Mutating a minibinder against LolB

The binder covered a stretch of β-sheet and its adjoining loops on LolB, an outer-membrane lipoprotein from unclassified Betaproteobacteria. This surface mixes nonpolar valine, leucine and isoleucine side chains with small polar residues and scattered charges.

Target sequence: MRTTLLWACLLLAGCAAIEQQPAGPSGVAFYLSGRVSVKYGTEAVSGKISWQHDADSDDLLISTPLGQGVARIVRRDTLVNLTTSDQKAYQADDVETLTEQVLGWRLPLAGLPDWVRGRAAAGAQVQTRLDGSSRLAELRQSGWLVEFLDYNGANGLPARLRLSREDVEIRLVIDQWRGAP

Starting minibinder, 93 residues: QNVRPVFTAEGKELMKKFKEAIKNGGDAEEIIRLLKELAKSAAYFFMAASYILRQAEKGKLDPELAERLYDILEEMNPEQSSFYREYREEIQQ

The predicted pose of the binder on its target:
């Protein structure tokens, strides 16, 4: 039995099973941490993001650069709970609207799990542009422009993204992955 | 909105005064008072903390005042501190 060849094919083919069609976040689990900055209107924030994702849930913490919690977003299926540093709790089924109401800017959590992996989200029309290495340079989906500013050479995943919609610009620098994106 | 209803006229004025006081080397006790008012909102808390850290990084904030401001930020969320502290410890493992 040639199990080594099957293993090598998964690795050498650019992990064809890993580079599957954009199907959304179902069946994918990961943890990431990094730095986030947001410009919105005349205001700006900078902080850290820590995010555990799987098909049925999200657990995302936004904190100051010193690690003081600002907001925690917990999604189970369609239900979203947001808790904040001022000890308030909110519930909704739309993360973008909820974060805009509470923090002043939209967090596009519906598409974000796929975008951070260099993929379009499933189920919505997308316009894409590739770079010279046939990786996404940008995509437009669900009202967002997503630009893939840098890729990690070791794992081939996006390292820096810029997401924009209207007067909101989110810059995400991904410092660490754990689990299989 | 309107699209950002979290940003009231009062909050915007407080944030403006806070930035001006830091930028102009204003009275430390007034800066602290403004921070305490801003921190009553998670949105303004995040904006104020971000501004403090940006000014400190640029060398535009007295380091001793910066340390006082950081300590005040931590103290303002005592009931959330254990929650965020546990989350941070979990991540560092």
């Amino acid at each position: 039995m040639r199990t080594t060849l099957l293993w090598a094919c998964l690795l050498l083919a650019g992990c064809a099973a890993i580079e599957q069609q954009p199907a959304g976040p179902s069946g994918v689990a990961f943890y990431l941490s990094g730095r986030v900055s947001v410009k919105y209107g005349t205001e700006a924030v900078s902080g850290k993001i820590s995010w555990q994702h799987d098909a049925d849930s999200d657990d995302l913490l936004i904190s100051t650069p010193l690690g003081q919690g600002v907001a925690r977003i917990v999604r189970r299926d369609t239900l979203v709970n947001l808790t904040t540093s001022d000890q308030k709790a909110y519930q909704a089924d739309d993360v973008e609207t909820l974060t805009e109401q509470v923090l002043g800017w939209r967090l596009p959590l519906a598409g974000l799990p796929d975008w951070v992996r260099g993929r379009a989200a499933a189920g919505a029309q997308v316009q894409t542009r590739l770079d010279g290495s046939s990786r996404l340079a940008e995509l437009r989906q669900s009202g967002w422009l997503v630009e893939f500013l840098d890729y990690n050479g070791a794992n081939g995943l996006p390292a820096r993204l810029r997401l924009s919609r209207e007067d909101v610009e989110i810059r995400l620098v991904i410092d660490q992955w754990r689990g299989a994106p | 909105q309107n699209v950002r209803p979290v940003f009231t006229a009062e909050g915007k004025e407080l944030m403006k005064k806070f930035k001006e006081a830091i930028k102009n080397g204003g009275d430390a006790e007034e800066i602290i008072r403004l921070l305490k008012e801003l921190a009553k909102s998670a949105a303004y808390f995040f904006m104020a903390a971000s501004y403090i850290l940006r000014q400190a990084e640029k060398g535009k904030l007295d380091p001793e005042l910066a340390e006082r401001l950081y300590d005040i930020l931590e103290e303002m969320n005592p009931e959330q501190s254990s929650f965020y502290r546990e989350y941070r410890e979990e991540i560092q493992q």

All structures and binding outcomes here were predicted by computer, and none was measured. Each candidate was made from, and compared with, the best design so far, called the template.

1. Q1N/F45P sent computed binding sharply down. Binder Q1 had no stable contact, whereas F45, in helix 3, lay against target T64, V70 and S85. The candidate could not be placed reliably on LolB. Proline removes the aromatic ring and disrupts helical hydrogen bonding, making F45P the likelier cause, although it was not tested alone.

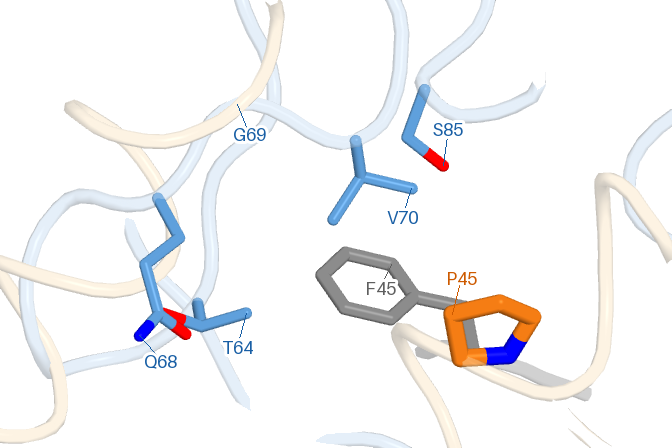
F45P overlaid on the template's pose near target T64, Q68, G69, V70 and S85, with the old side chain gray, the new one orange and target residues blue. Each close-up shows one of several predicted models, with close polar atoms joined by dashes; the text goes by what most predictions agree on, which may be fewer bonds.

2. With S41R/E74Q, computed binding went far down. Binder S41, in a loop, had only grazed target D86, as binder E74 in helix 4 had grazed target Q68. An arginine near an aspartate might seem to offer a salt bridge, but no dependable complex emerged. Such faint original contacts did not explain the loss.

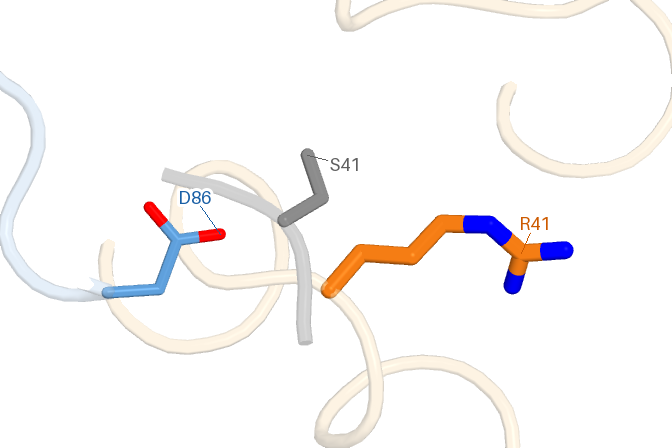
S41R beside target D86.

3. Computed binding dropped steeply for K19H/M47K. Binder K19 had formed a salt bridge with target E43, and binder M47 had rested on target Y40, E43 and V45. The candidate had no convincing bound position. Histidine is shorter than lysine and mostly neutral, so it may have broken the bridge, while lysine may have replaced methionine's packing poorly.

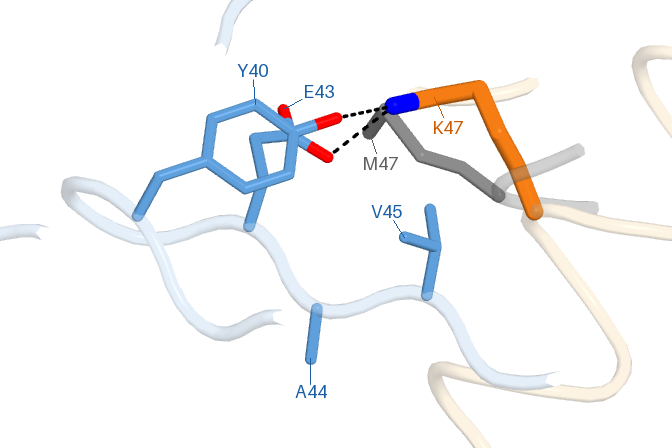
M47K with target Y40, E43, A44 and V45.

4. S50R/I91V also brought computed binding far down. Binder S50 had sat against target V45 and hydrogen bonded to the backbone of target S46, while binder I91 had contacted target Y31 and R178. No reliable placement remained. A serine so near the target's backbone probably left little room for arginine, though I91V may have contributed.

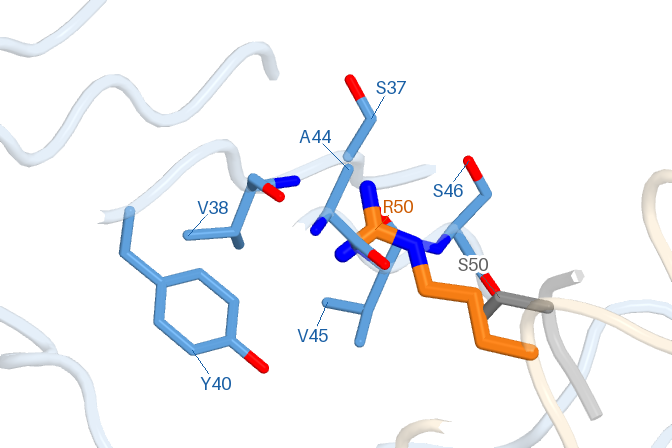
S50R overlaid on the template's pose, with target S37, V38, Y40, A44, V45 and S46.

5. For L73Y/Q80S, computed binding went down. Binder Y73 merely brushed target Q68, as leucine had. Binder position 80 exchanged packing against target S85 for a hydrogen bond to the backbone of target G69. Elsewhere, binder E74 settled against target Q68, and binder M47 lost target Y40. The new contacts apparently did not repay those given up.

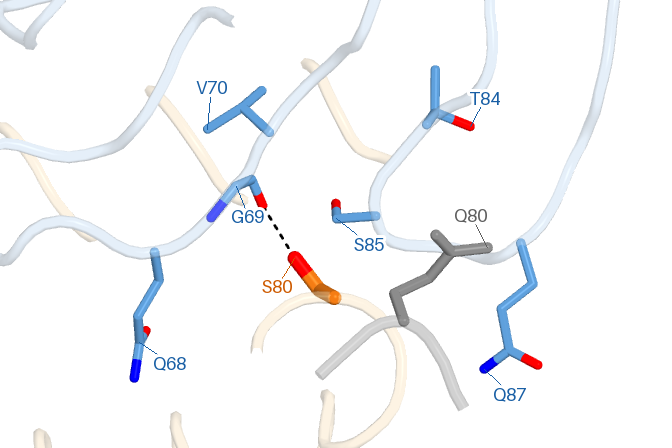
Q80S with target Q68, G69, V70, T84, S85 and Q87.

6. M47V/S50F/L73S took computed binding down a long way, and the binder adopted a different pose. Its residues 47 and 50 both left target V45, with V47 meeting target Q87 and F50 meeting target V70 and S85. Binder S73 had no lasting contact. Together with S50R, this suggested that position 50 could not hold a bulky residue in its original site.

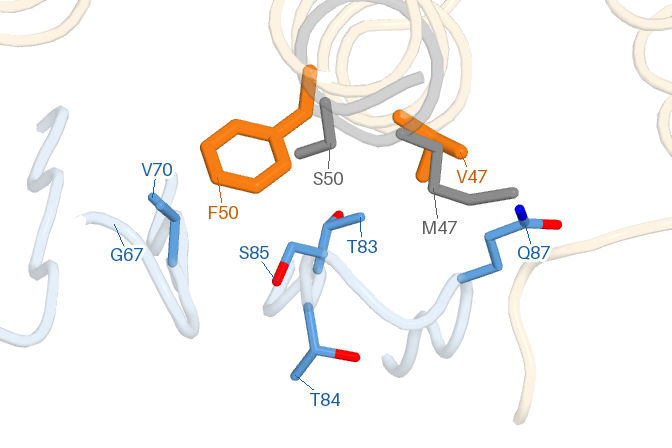
M47V/S50F with target G67, V70, T83, T84, S85 and Q87, the template overlaid on the new pose.

7. A large fall in computed binding followed K40Y/R54W/Y84L. Binder K40 had skimmed target D86, binder R54 had skimmed target A44 and S46, and binder Y84 had leaned on target L61 and G69. The new complex was too uncertain to interpret. Replacing flexible, charged residues with rigid aromatics may have crowded the interface rim, but the lost tyrosine could also have mattered.

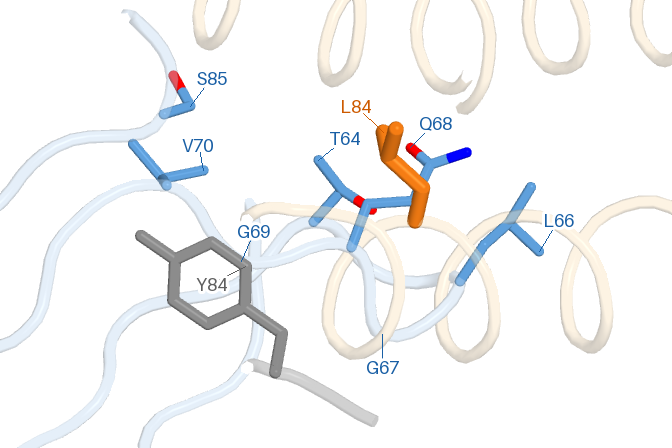
Y84L overlaid on the template's pose, with target T64, L66, G67, Q68, G69, V70 and S85.

8. With L53I/E79D, computed binding went up. Binder I53 kept leucine's partners, target P65 and L66, while the shorter binder D79 gave up glutamate's contact with target Q87. Isoleucine branches nearer the backbone and may have fitted that nonpolar loop better, although the contacts did not reveal the source of the gain. Both mutations were carried forward in the new template.

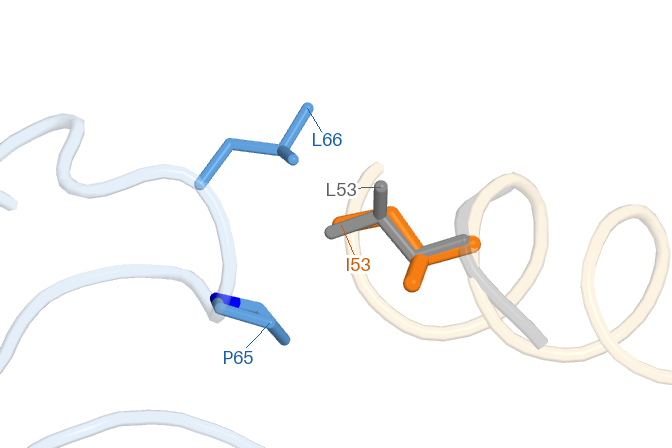
L53I beside target P65 and L66.

9. F46A/E74M/E90Q drove computed binding far down. Binder F46 had spread across target V45, S46, G47, I62, T64 and V70, of which alanine reached only V70. Binder M74 gained packing against target Q68, and position 90 stayed free of stable contacts. Losing the ring was the most plausible cause, since a methyl group cannot cover so broad a patch.

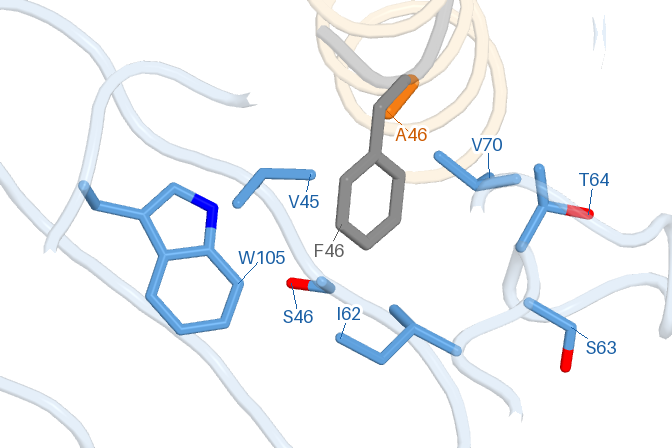
F46A with target V45, S46, I62, S63, T64, V70 and W105.

10. Computed binding went down with N77E/R88L/E90R. Binder E77 still lay against target Q68 but lacked asparagine's hydrogen bond to the backbone of target G69. Binder positions 88 and 90 had no firm contact before or after, while binder Y87 gained a bond to the backbone of target Q52. Asparagine can donate a hydrogen bond where charged glutamate cannot, which may explain part of the decline.

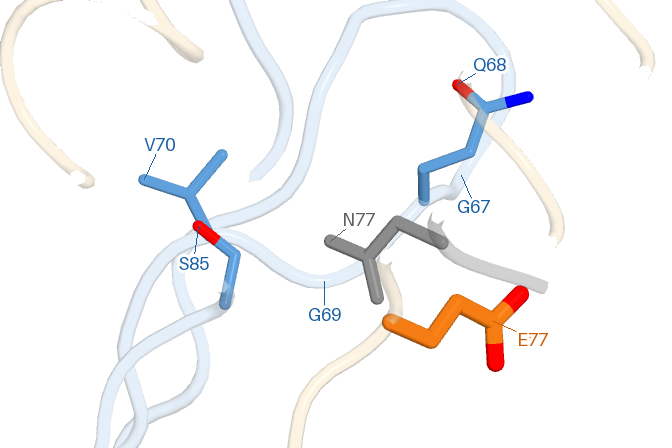
N77E with target G67, Q68, G69, V70 and S85.

11. S50T/E74D/Y84F moved computed binding up. Binder T50 preserved serine's packing against target V45 and its bond to the S46 backbone, while adding a methyl group. Binder D74 hydrogen bonded to target Q68, which glutamate had only grazed. Position 84 had no stable contact in either template or candidate. Elsewhere, binder R54 and Q80 gained hydrogen bonds to target S46 and T83, respectively, and binder L73 closed onto target Q68, although binder F45 lost target T64. These conservative changes may together have seated the binder more snugly, and all three entered the template.

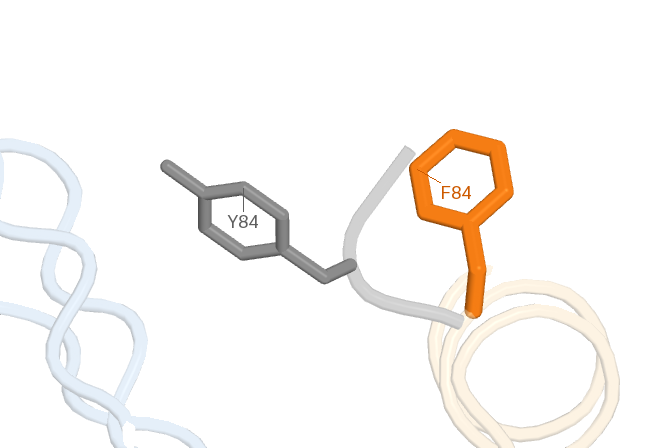
Y84F, the previous template overlaid on the new pose, with no target residue near enough to draw.

12. After F45K/Y87W, computed binding went down heavily. Binder K45 hydrogen bonded to target S85 but lost the ring's packing against target V70 and S85. Binder W87 reached target D59 and L61, whereas the template's tyrosine had no settled partner. The pose shifted, and binder Q80 lost its bond to target T83. As with F45P, the result suggested a need for nonpolar bulk at position 45.

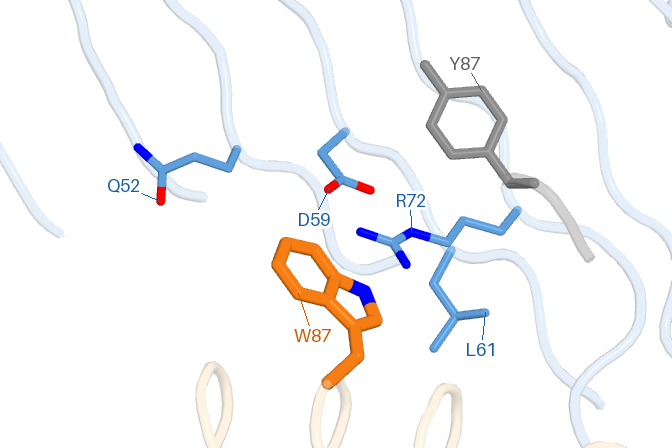
Y87W with target Q52, D59, L61 and R72, the template overlaid on the new pose.

13. F46L/E90R lowered computed binding. Binder L46 retained target V45 and V70 and picked up T64, but lost S46, G47 and I62. Binder R90 found no partner, and the bond from binder Q80 to target T83 disappeared. The decline was milder than in the candidate containing F46A, consistent with leucine filling part of the space that phenylalanine had occupied.

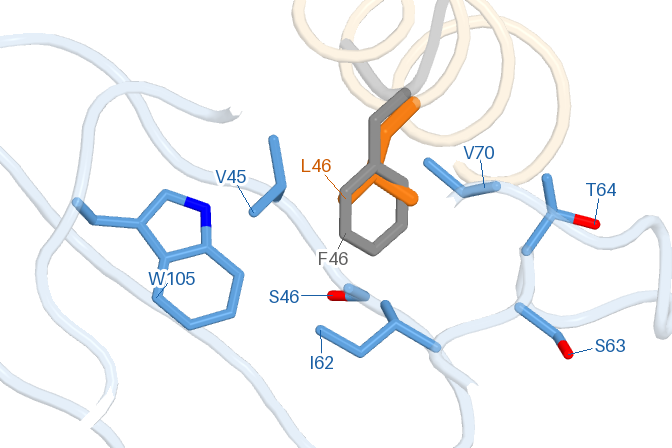
F46L with target V45, S46, I62, S63, T64, V70 and W105.

14. Computed binding fell a long way with Y70N/N77S. Binder position 70 lost its packing against target L66. Position 77, whose backbone had bonded to target Q87, now only brushed target Q68. In the shifted pose, binder R4 left target Y40 and G104, while binder V3 met target Y90 and Q101 and binder F45 met target Q68. A small polar asparagine probably covered the target's leucine poorly, though either mutation could have caused the shift.

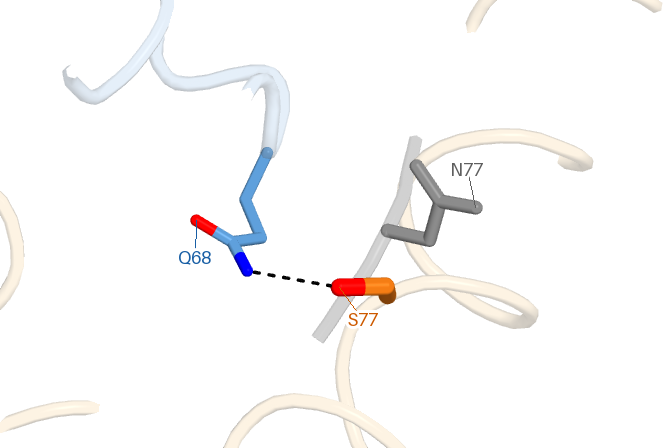
N77S beside target Q68, the template overlaid on the new pose.

15. P5L/Y87W brought computed binding down. Neither original residue had a stable contact. Binder L5 just reached target Q101, while binder W87 lay against target S50, D59, L61 and R72 and hydrogen bonded to D59. Binder F45, F46 and F84 also gained packing, but binder R4 lost target Y40 and binder Q80 lost its bond to target T83. Accommodating tryptophan may have cost interactions worth more than those it added.

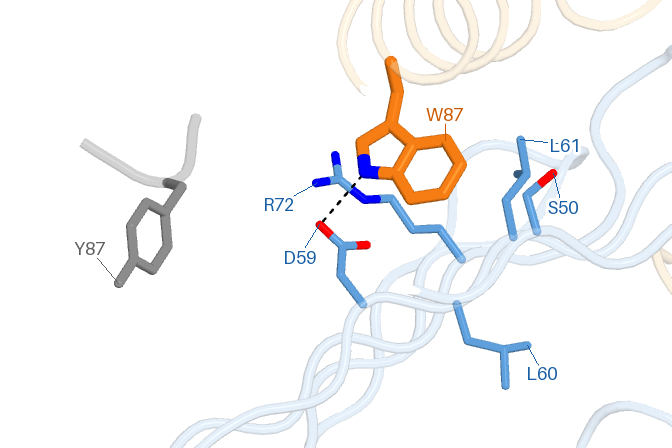
Y87W with target S50, D59, L60, L61 and R72, the template overlaid on the new pose.

16. M47R/Q80N left computed binding essentially unchanged, and the template was kept. Binder R47 preserved methionine's packing against target E43 and V45 and added a salt bridge to E43. Binder N80 bonded to the backbone of target G69 in place of target T83. The mutations may have been neutral or may have offset each other. Either way, positive charge at position 47 seemed insufficient to explain the earlier loss with K19H/M47K.

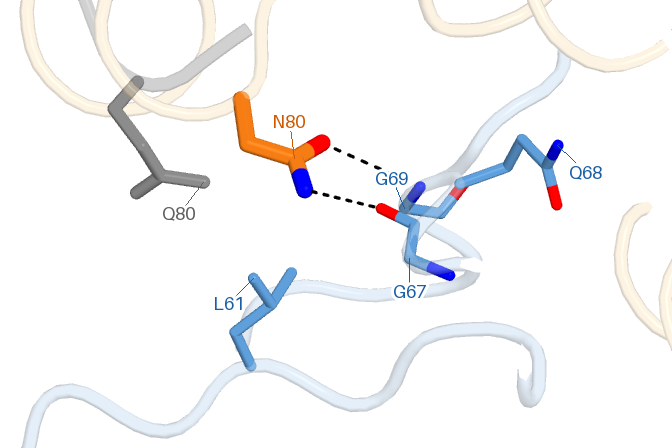
Q80N with target L61, G67, Q68 and G69, the template overlaid on the new pose.

17. With Y70K/Y87W, computed binding went sharply down. Binder Y70 had rested on target L66, Y87 had lacked a stable partner, and the candidate gave no trustworthy complex. Both candidates that replaced Y70 with a polar residue lost heavily, suggesting that its ring mattered. However, Y87W also accompanied a decline wherever it appeared, so the blame could not be divided.

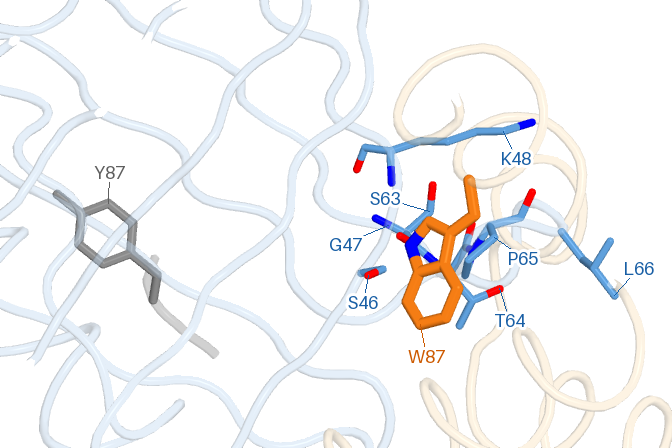
Y87W overlaid on the template's pose, with target S46, G47, K48, S63, T64, P65 and L66.

The best design was candidate 11, carrying S50T/L53I/E74D/E79D/Y84F relative to the start. Its computed binding was higher than the starting design's, and its interface was predicted with confidence.

Final sequence: QNVRPVFTAEGKELMKKFKEAIKNGGDAEEIIRLLKELAKSAAYFFMAATYIIRQAEKGKLDPELAERLYDILDEMNPDQSSFFREYREEIQQ

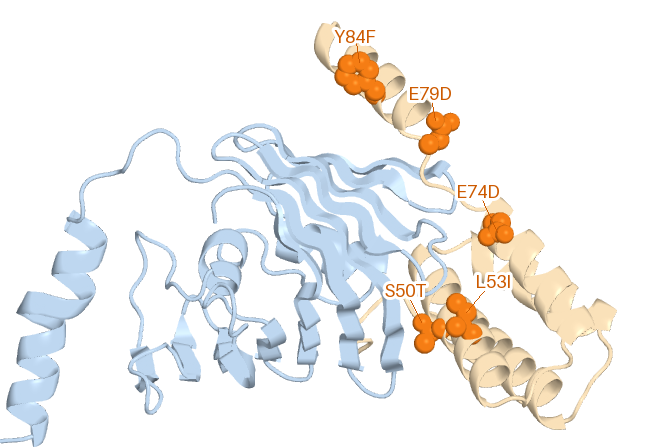
The whole final complex, with LolB pale blue, the binder pale orange and side chains that differ from the start as orange spheres.

The predictions favored an interface built around binder helix 3. Phenylalanine suited position 45, against target V70 and S85, and position 46, across target V45, S46, G47, I62 and V70. Position 47 accepted methionine or arginine lying along target E43 and V45. Position 50 appeared to need a small hydroxyl residue, serine or threonine, that could bond to the backbone of target S46. Over the target loop at P65 and L66, the favored design placed a branched nonpolar residue at 53 and an aromatic one at 70.

Around this core, the favored design made polar contacts from binder R4, R54, D74 and Q80 to target D167, S46, Q68 and T83, respectively. The predictions disfavored candidates that removed the rings at binder positions 45, 46 or 70, put proline in helix 3, placed a bulky residue at 50 or introduced tryptophan at 87. Because mutations always came in groups, these preferences remained inferences, but both gains in computed binding came from conservative substitutions that largely preserved the central packing.